A phenylalanine on a β-strand marks this site on the target, an amidohydrolase family protein from Sinorhizobium. A helix with leucine and alanine on its surface lies nearby.

Target sequence: MVRATIESLFGMEGNVPLTAVREANDWLATLSREHPTLTGFAVVDAFAGEEAAREAEWAIVDLGLTGLVIDSSRDGKLIADPSARPTLDVAARHKVPVFVHPVAHPNAEVLNGTGNLGNSLGVV

Starting minibinder, 63 residues: SRKLYIFLFPSDSPLLDDWFVLIIDEKGNKISEIITIKEARKKFPDFLKENLGDYGPYFKLKN

Co-folded model of the target and the binder:
């Protein structure tokens, strides 16, 4: 998968110009077309409402990107915020996966009862 | 520190809780099986809250 994230392009907070997002998606689509083994996901500011969602839909439909990349939070908002719903609707309409990039989670806890990391760490 | 990533996969249901989730590490190793978000909130409540936020079980999409 090739992708960019809003945090990597624009930092942890502040303005996200839609024209810059479009340029990033155009570049990702060009890279994916030139390298067919790479799967390109569209970057989107999930918290910028309907306008950002229309840009994400354009990137899927017109550029042929096959998924969305969103940050888990921005400016105190999480995916449950109403501003993110239009972007989730795009993913649902087009049946594309959404990759959630973790932002501002220094205390991401290790998952209990999942995967057997003990075998790879050599504990018997 | 090790980052965990989430993939969300839409379902045919209008409810976000019926979407599927996969949790992976930075190397692409599966940390979870592919399960519904509803199941993931039960198994990994703090992790899902931190990454998806709190919402009711009837959070609907308009697709």
């Amino acid at each position: 998968m090739v992708r960019a994230t809003i945090e990597s392009l624009f930092g942890m907070e502040g303005n996200v110009p839609l024209t810059a997002v479009r340029e990033a998606n155009d570049w990702l689509a060009t890279l994916s077309r030139e390298h067919p083994t790479l799967t390109g996901f569209a970057v989107v500011d999930a918290f910028a409402g309907e306008e950002a969602a229309r840009e994400a839909e354009w990137a899927i439909v017109d550029l042929g990107l096959t998924g969305l990349v969103i940050d888990s939070s921005r400016d105190g908002k999480l995916i449950a915020d109403p501003s993110a719903r239009p972007t989730l609707d795009v993913a649902a309409r087009h049946k594309v996966p959404v990759f959630v990039h973790p932002v501002a989670h220094p205390n991401a806890e290790v998952l209990n009862g999942t995967g057997n990391l003990g075998n790879s760490l050599g504990v018997v | 520190s090790r980052k965990l990533y989430i993939f969300l996969f839409p379902s045919d249901s209008p409810l976000l809780d019926d979407w599927f989730v996969l949790i992976i590490d930075e190397k692409g190793n599966k940390i979870s099986e592919i399960i519904t978000i509803k199941e993931a909130r039960k198994k990994f409540p703090d992790f899902l809250k931190e990454n998806l936020g709190d919402y009711g079980p009837y959070f609907k999409l308009k697709n």

Every structure here is modelled, and every effect on binding comes from computation rather than experiment.

Binder Ile6 and Leu8 form backbone hydrogen bonds with target Val100 and Val98, while binder Tyr5 and Phe7 rest against target Phe99. Binder Pro10, Trp19 and Leu61 meet the target helix. Below, mutated residues always belong to the binder, and the residues they contact belong to the target.

The first design combines Arg2→His, Leu4→Asn, Asp46→Glu and Lys60→Val. Arg2 grazes Leu117, Leu4 grazes Pro102 and Leu111, Lys60 brushes Arg85, and Asp46 has no lasting contact. Predicted binding is sharply reduced. Only Asn4 still reaches the target, and the binder shifts, taking its Glu50 off target His105. Such light contacts hardly explain the loss.

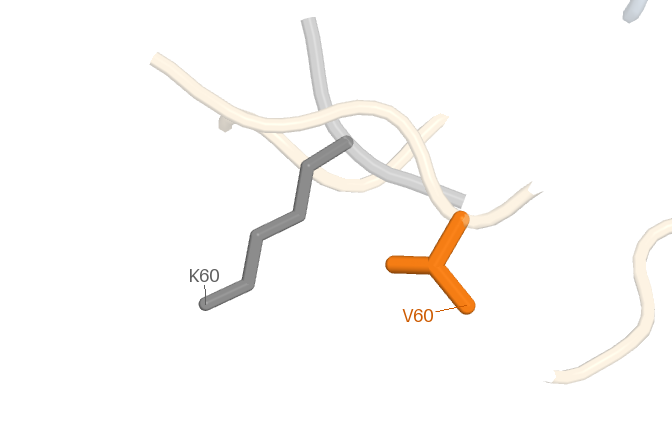
Lys60→Val, with no target residue near enough to draw; close-ups show old side chains in gray, new ones in orange and target residues in blue. These views use one predicted model apiece and draw its polar contacts as dashes; only those that persist from model to model count as bonds in the text.

Phe7→Arg, Glu50→Tyr and Leu61→Tyr replace residues that lie against Met1, Phe41 and Phe99, against His105, and against Leu88, respectively. Predicted binding is greatly reduced, and no reliable complex emerges. Putting arginine's charge in a hydrophobic patch is one plausible cause.

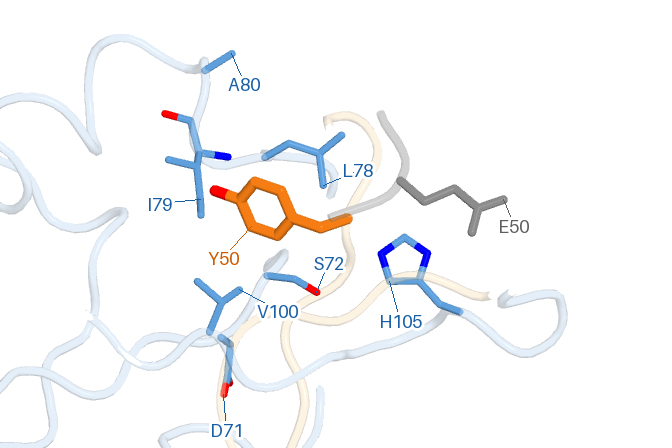
Glu50→Tyr, overlaid on the earlier pose near target Ser72, Ile79 and His105.

Leu8→Pro, made with Asp46→Trp away from the interface, alters a residue that hydrogen-bonds to Val98 and touches Val100. Predicted binding is much reduced, with the binder's placement uncertain. Proline lacks a backbone NH and probably disrupts strand pairing.

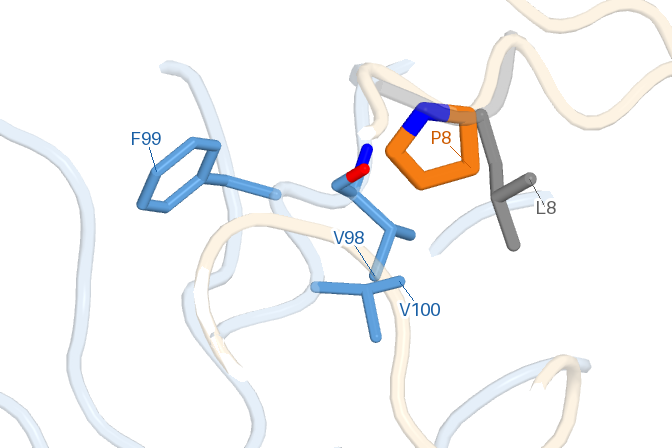
Leu8→Pro, overlaid on the earlier pose beside target Val98, Phe99 and Val100.

Next come Lys3→Tyr, Phe7→Val, Phe9→Trp and Lys60→Gly. Phe7 occupies the Phe99 patch, Phe9 covers Pro97, and the lysines skim His101 and Arg85. Predicted binding is strongly reduced, leaving no dependable pose. Valine may be too short for the patch.

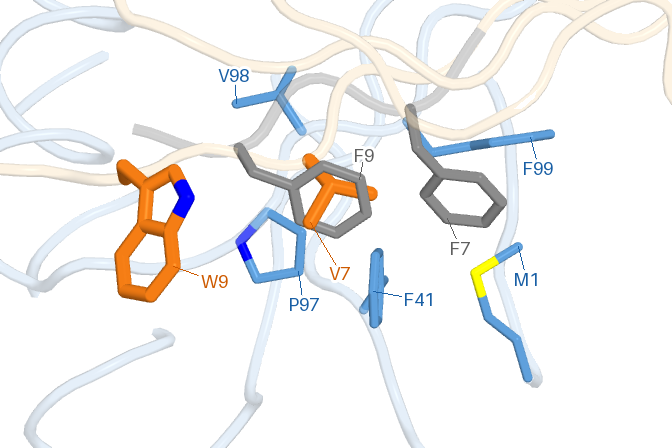
Phe7→Val and Phe9→Trp, overlaid on the earlier pose near target Phe41, Pro97 and Phe99.

Ile24→Val changes a strand residue off the interface, and Lys60→Ser one that brushes Arg85. Predicted binding is improved, making this the current lead. Ser60 still brushes Arg85, while the binder shifts and its Lys62 loses a hydrogen bond to target Asp89. The contacts do not explain the gain.

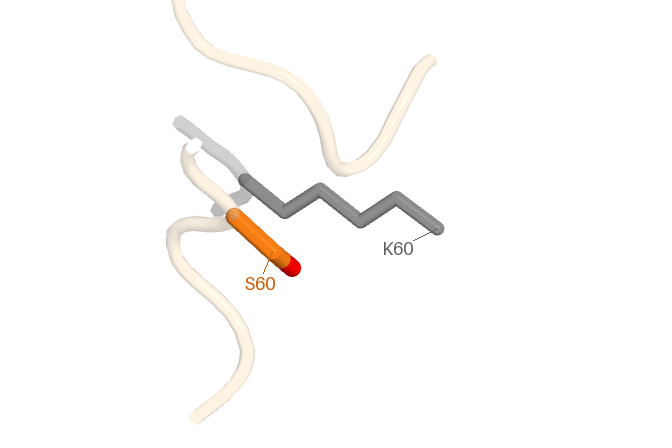
Lys60→Ser, with no target residue close enough to show.

Leu4→Ile, Phe9→Ile and Asn63→Gln alter a light touch on Pro102, the packing on Pro97 and a backbone hydrogen bond to Arg85. Predicted binding is reduced. Ile9 leaves Pro97 and Gln63 only grazes Arg85, losses that may outweigh new backbone bonds from binder Leu52 to target Ile79 and Ala80.

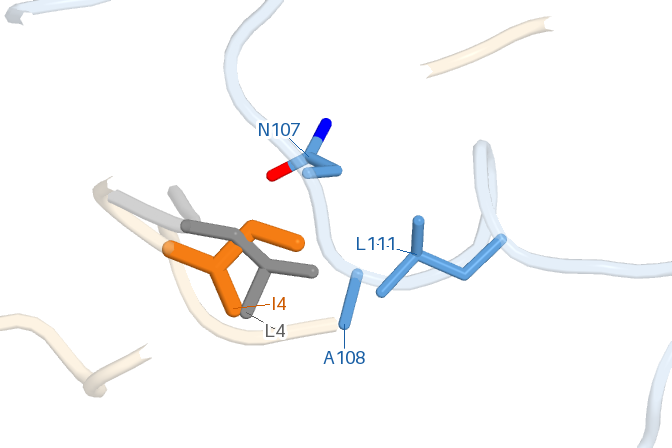
Leu4→Ile near target Asn107, Ala108 and Leu111, with the old binder overlaid on the new pose.

Phe7→Tyr and Phe9→Met change the rings on the Phe99 patch and Pro97, alongside Asp25→Trp outside the interface. The result is much reduced predicted binding. Tyr7 keeps only Phe99, and Met9 scarcely reaches Pro97. Proline stacks well against aromatic rings, so losing the ring at position 9 may contribute.

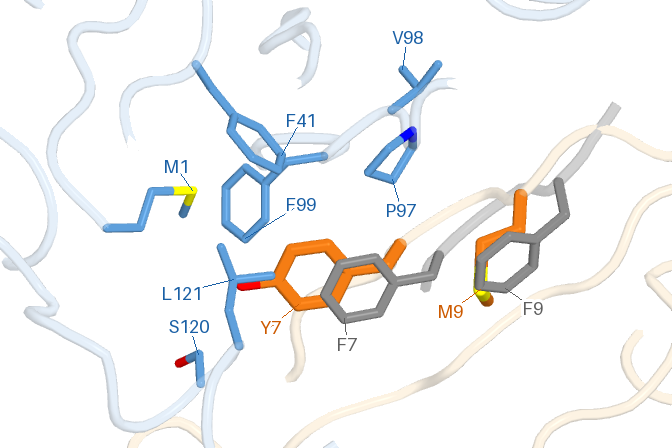
Phe7→Tyr and Phe9→Met near target Met1, Phe41, Pro97 and Phe99.

In Glu50→Leu, Leu52→Met and Leu61→Arg, the old residues skim Leu78, rest on Ile79 and rest on Leu88, respectively. Predicted binding is heavily reduced. Leu50 makes only glancing contacts, Met52 trades packing for backbone bonds to Ile79 and Ala80, and Arg61 leaves Leu88. Binder Tyr55 also leaves target Ala80. Lost hydrophobic packing is a likely cost.

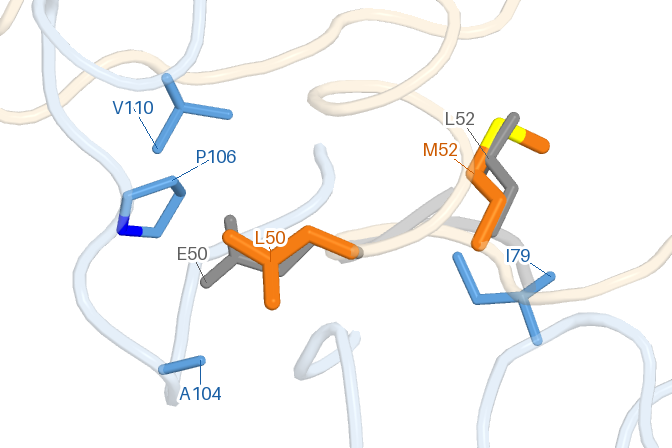
Glu50→Leu and Leu52→Met near target Ile79, Pro106 and Val110, with the old binder overlaid on the new pose.

Tyr5→Leu, Phe7→Ile and Phe9→Trp change the rings lying on Phe99 and Pro102, the Phe99 patch, and Pro97, while Lys30→Ile is off the interface. Predicted binding is markedly reduced. Trp9 retains Pro97, but Leu5 only skims the target and Ile7 loses Met1 and Phe41. Aliphatic side chains seem to cover this surface less well.

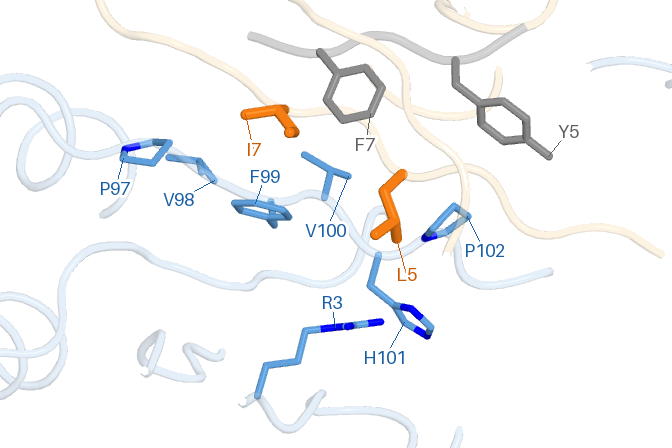
Phe7→Ile and Tyr5→Leu around target Phe99, His101 and Pro102.

Pro10→Arg replaces a residue nestled against Ala91, Ala92 and Val96. It comes with Glu50→Met and Leu61→Met, at contacts with Leu78 and Leu88. Predicted binding is greatly reduced, and the model cannot place the binder with confidence. A long, charged side chain probably suits that small nonpolar surface poorly.

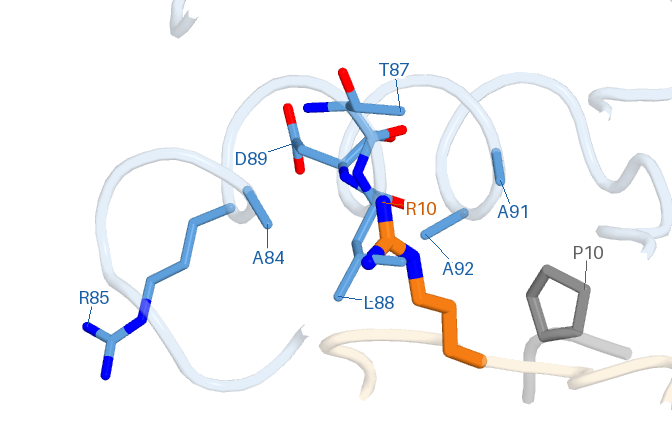
Pro10→Arg, overlaid on the earlier pose near target Leu88, Ala91 and Ala92.

Trp19→Leu and Leu52→Phe alter the packing on Leu88 and Ala92 and on Ile79, while Asp25→Tyr and Glu26→Tyr change residues without steady contacts. Predicted binding is severely reduced, with no trustworthy pose. Leucine may be too small to replace tryptophan against the helix.

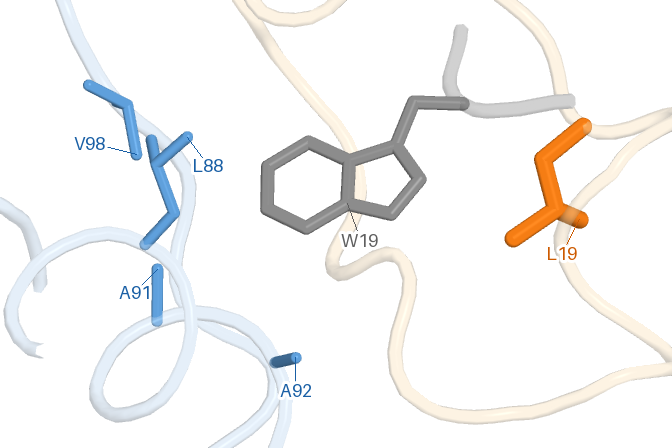
Trp19→Leu, overlaid on the earlier pose near target Leu88, Ala92 and Val98.

Arg2→Pro, Ile6→Met and Phe7→Tyr involve a residue now clear of the target, the partner of Val100 and the ring on the Phe99 patch. Predicted binding is improved, and this becomes the current lead. Met6 preserves the backbone bond and packing, and Tyr7 touches Phe41 and Phe99. The binder shifts, and its Asn51 gains a possibly helpful hydrogen bond to target Ser72. Tyrosine can therefore be accommodated at position 7, which casts suspicion on its earlier companions, Met9 and Trp25.

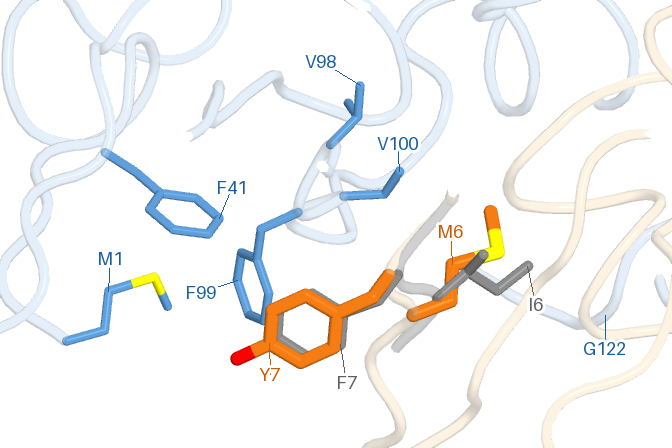
Phe7→Tyr and Ile6→Met near target Phe41, Phe99 and Val100.

Pro10→Arg returns with Leu61→Val, changing the contacts with Ala91, Ala92 and Val96 and with Leu88. Predicted binding is sharply reduced, and the pose is unresolved. Arginine is again suspect, although both designs containing it also replace Leu61.

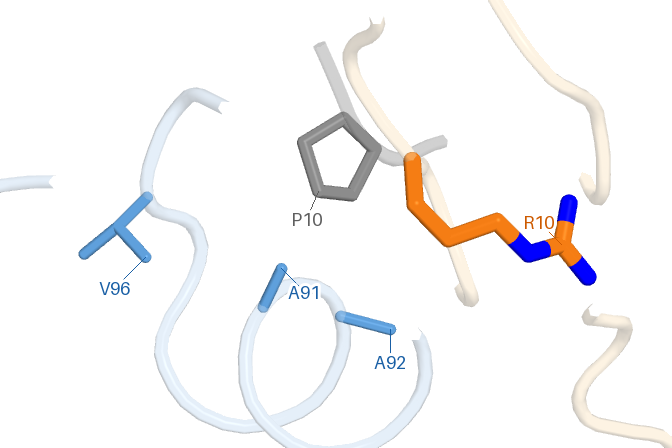
Pro10→Arg, overlaid on the earlier pose beside target Ala91, Ala92 and Val96.

Phe9→Tyr, Pro10→Phe and Asp12→Asn change the residues covering Pro97, fitting against Ala91, Ala92 and Val96, and grazing Lys95. Predicted binding is much reduced. Tyr9 keeps Pro97, but Phe10 meets only Ala92 and Lys95, and Asn12 loses contact. Compact proline may fit better here, and the lost negative charge near Lys95 could also matter.

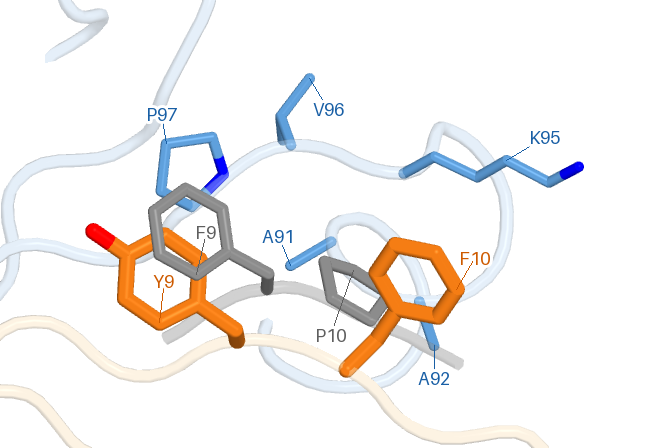
Pro10→Phe and Phe9→Tyr near target Ala92, Lys95 and Pro97.

Lys3→Ile, Leu8→Phe, Asp54→Glu and Ser60→Lys follow. Lys3 rests on Pro102, Leu8 pairs with Val98 and touches Val100, Asp54 has no steady partner, and Ser60 brushes Arg85. With predicted binding improved, this design becomes the current lead. Ile3 only grazes Pro102 and Glu54 skims Ala80, but Phe8 packs against both valines. Backbone hydrogen bonds form from binder Lys60, Leu52 and Lys62 to target Arg85, Ile79 and Asp89, respectively. The larger ring and added bonds may both contribute.

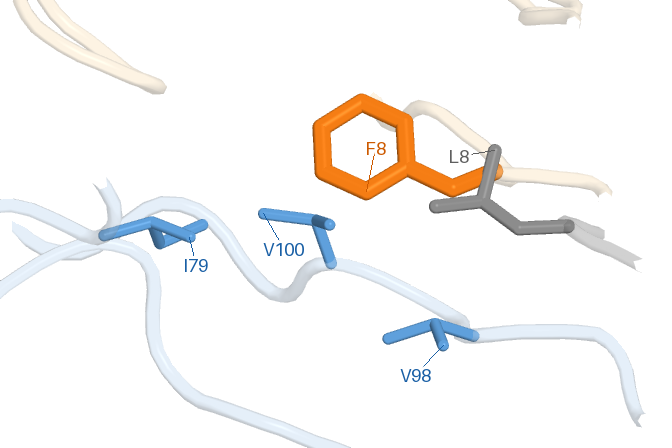
Leu8→Phe beside target Ile79, Val98 and Val100.

Met6→Leu, Tyr7→Phe and Phe8→Leu alter the strand lying along Val98, Phe99 and Val100, and Tyr55→Asp replaces a ring on Ala80. Predicted binding is strongly reduced. The strand keeps its contacts, but Asp55 leaves the target, and binder Asn51, Leu52 and Leu61 each lose an interaction. Placing a charge where a ring covered alanine may loosen this flank.

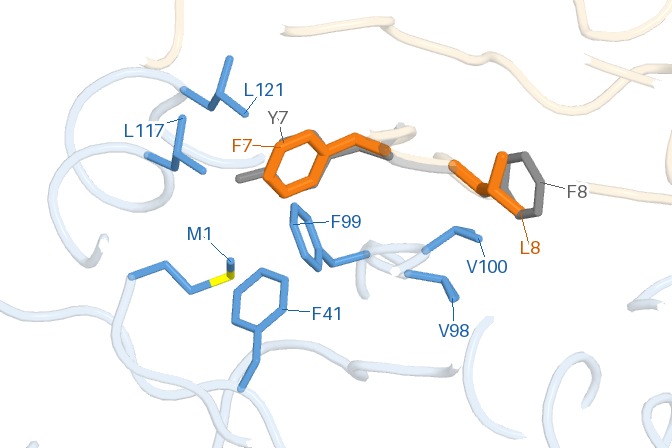
Phe8→Leu and Tyr7→Phe near target Phe41, Val98 and Phe99, with the old binder overlaid on the new pose.

Ile3→Thr and Glu54→Asp change light contacts with Pro102 and Ala80. They accompany Met6→Phe, on Val100, and Leu52→Phe, which rests on Ile79 and bonds to the Ile79 and Ala80 backbone. Predicted binding is greatly reduced. The contacts persist and even grow, so they offer no clear explanation, though two new rings against Ile79 might crowd it.

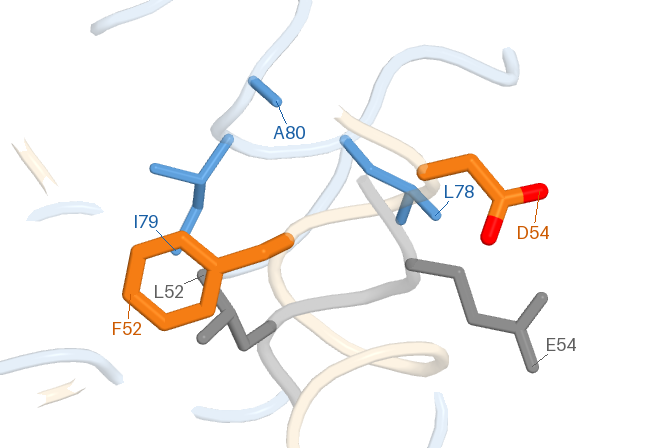
Leu52→Phe and Glu54→Asp beside target Leu78, Ile79 and Ala80.

The best design is the lead that introduced Phe8, with a confidently modelled interface and predicted binding greatly improved over the start. It carries Arg2→Pro, Lys3→Ile, Ile6→Met, Phe7→Tyr, Leu8→Phe, Ile24→Val and Asp54→Glu, with lysine restored at position 60.

Final sequence: SPILYMYFFPSDSPLLDDWFVLIVDEKGNKISEIITIKEARKKFPDFLKENLGEYGPYFKLKN

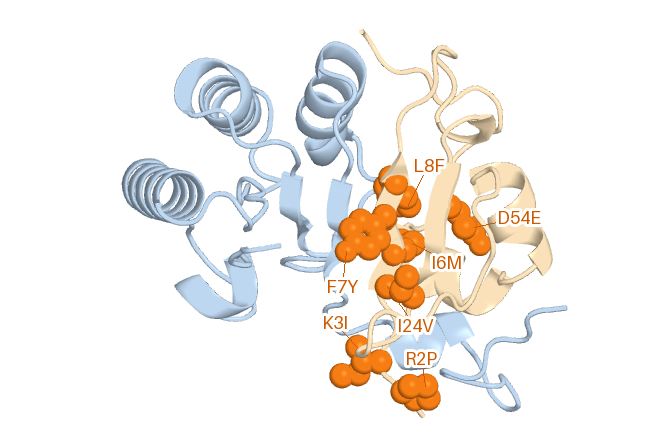
The final complex, with the target pale blue, the binder pale orange and side chains that differ from the start as orange spheres.

Because mutations came in groups, individual preferences are inferences. The predictions favor a binder strand that pairs with target Val98 and Val100, carrying methionine at position 6 and phenylalanine at 8. They favor aromatic rings at binder positions 5 and 7 over target Phe99, and at 9 over target Pro97. Against the target helix, they favor compact Pro10, broad Trp19 and hydrophobic Leu61, with binder Asp12 positioned for a salt bridge to target Lys95. Binder Leu52 and Tyr55 cover target Ile79 and Ala80, supported by hydrogen bonds nearby. The predictions argue against proline within the pairing strand, charges on these nonpolar patches, aliphatic replacements for the rings at 5, 7 and 9, and extra bulk at position 10 or around target Ile79.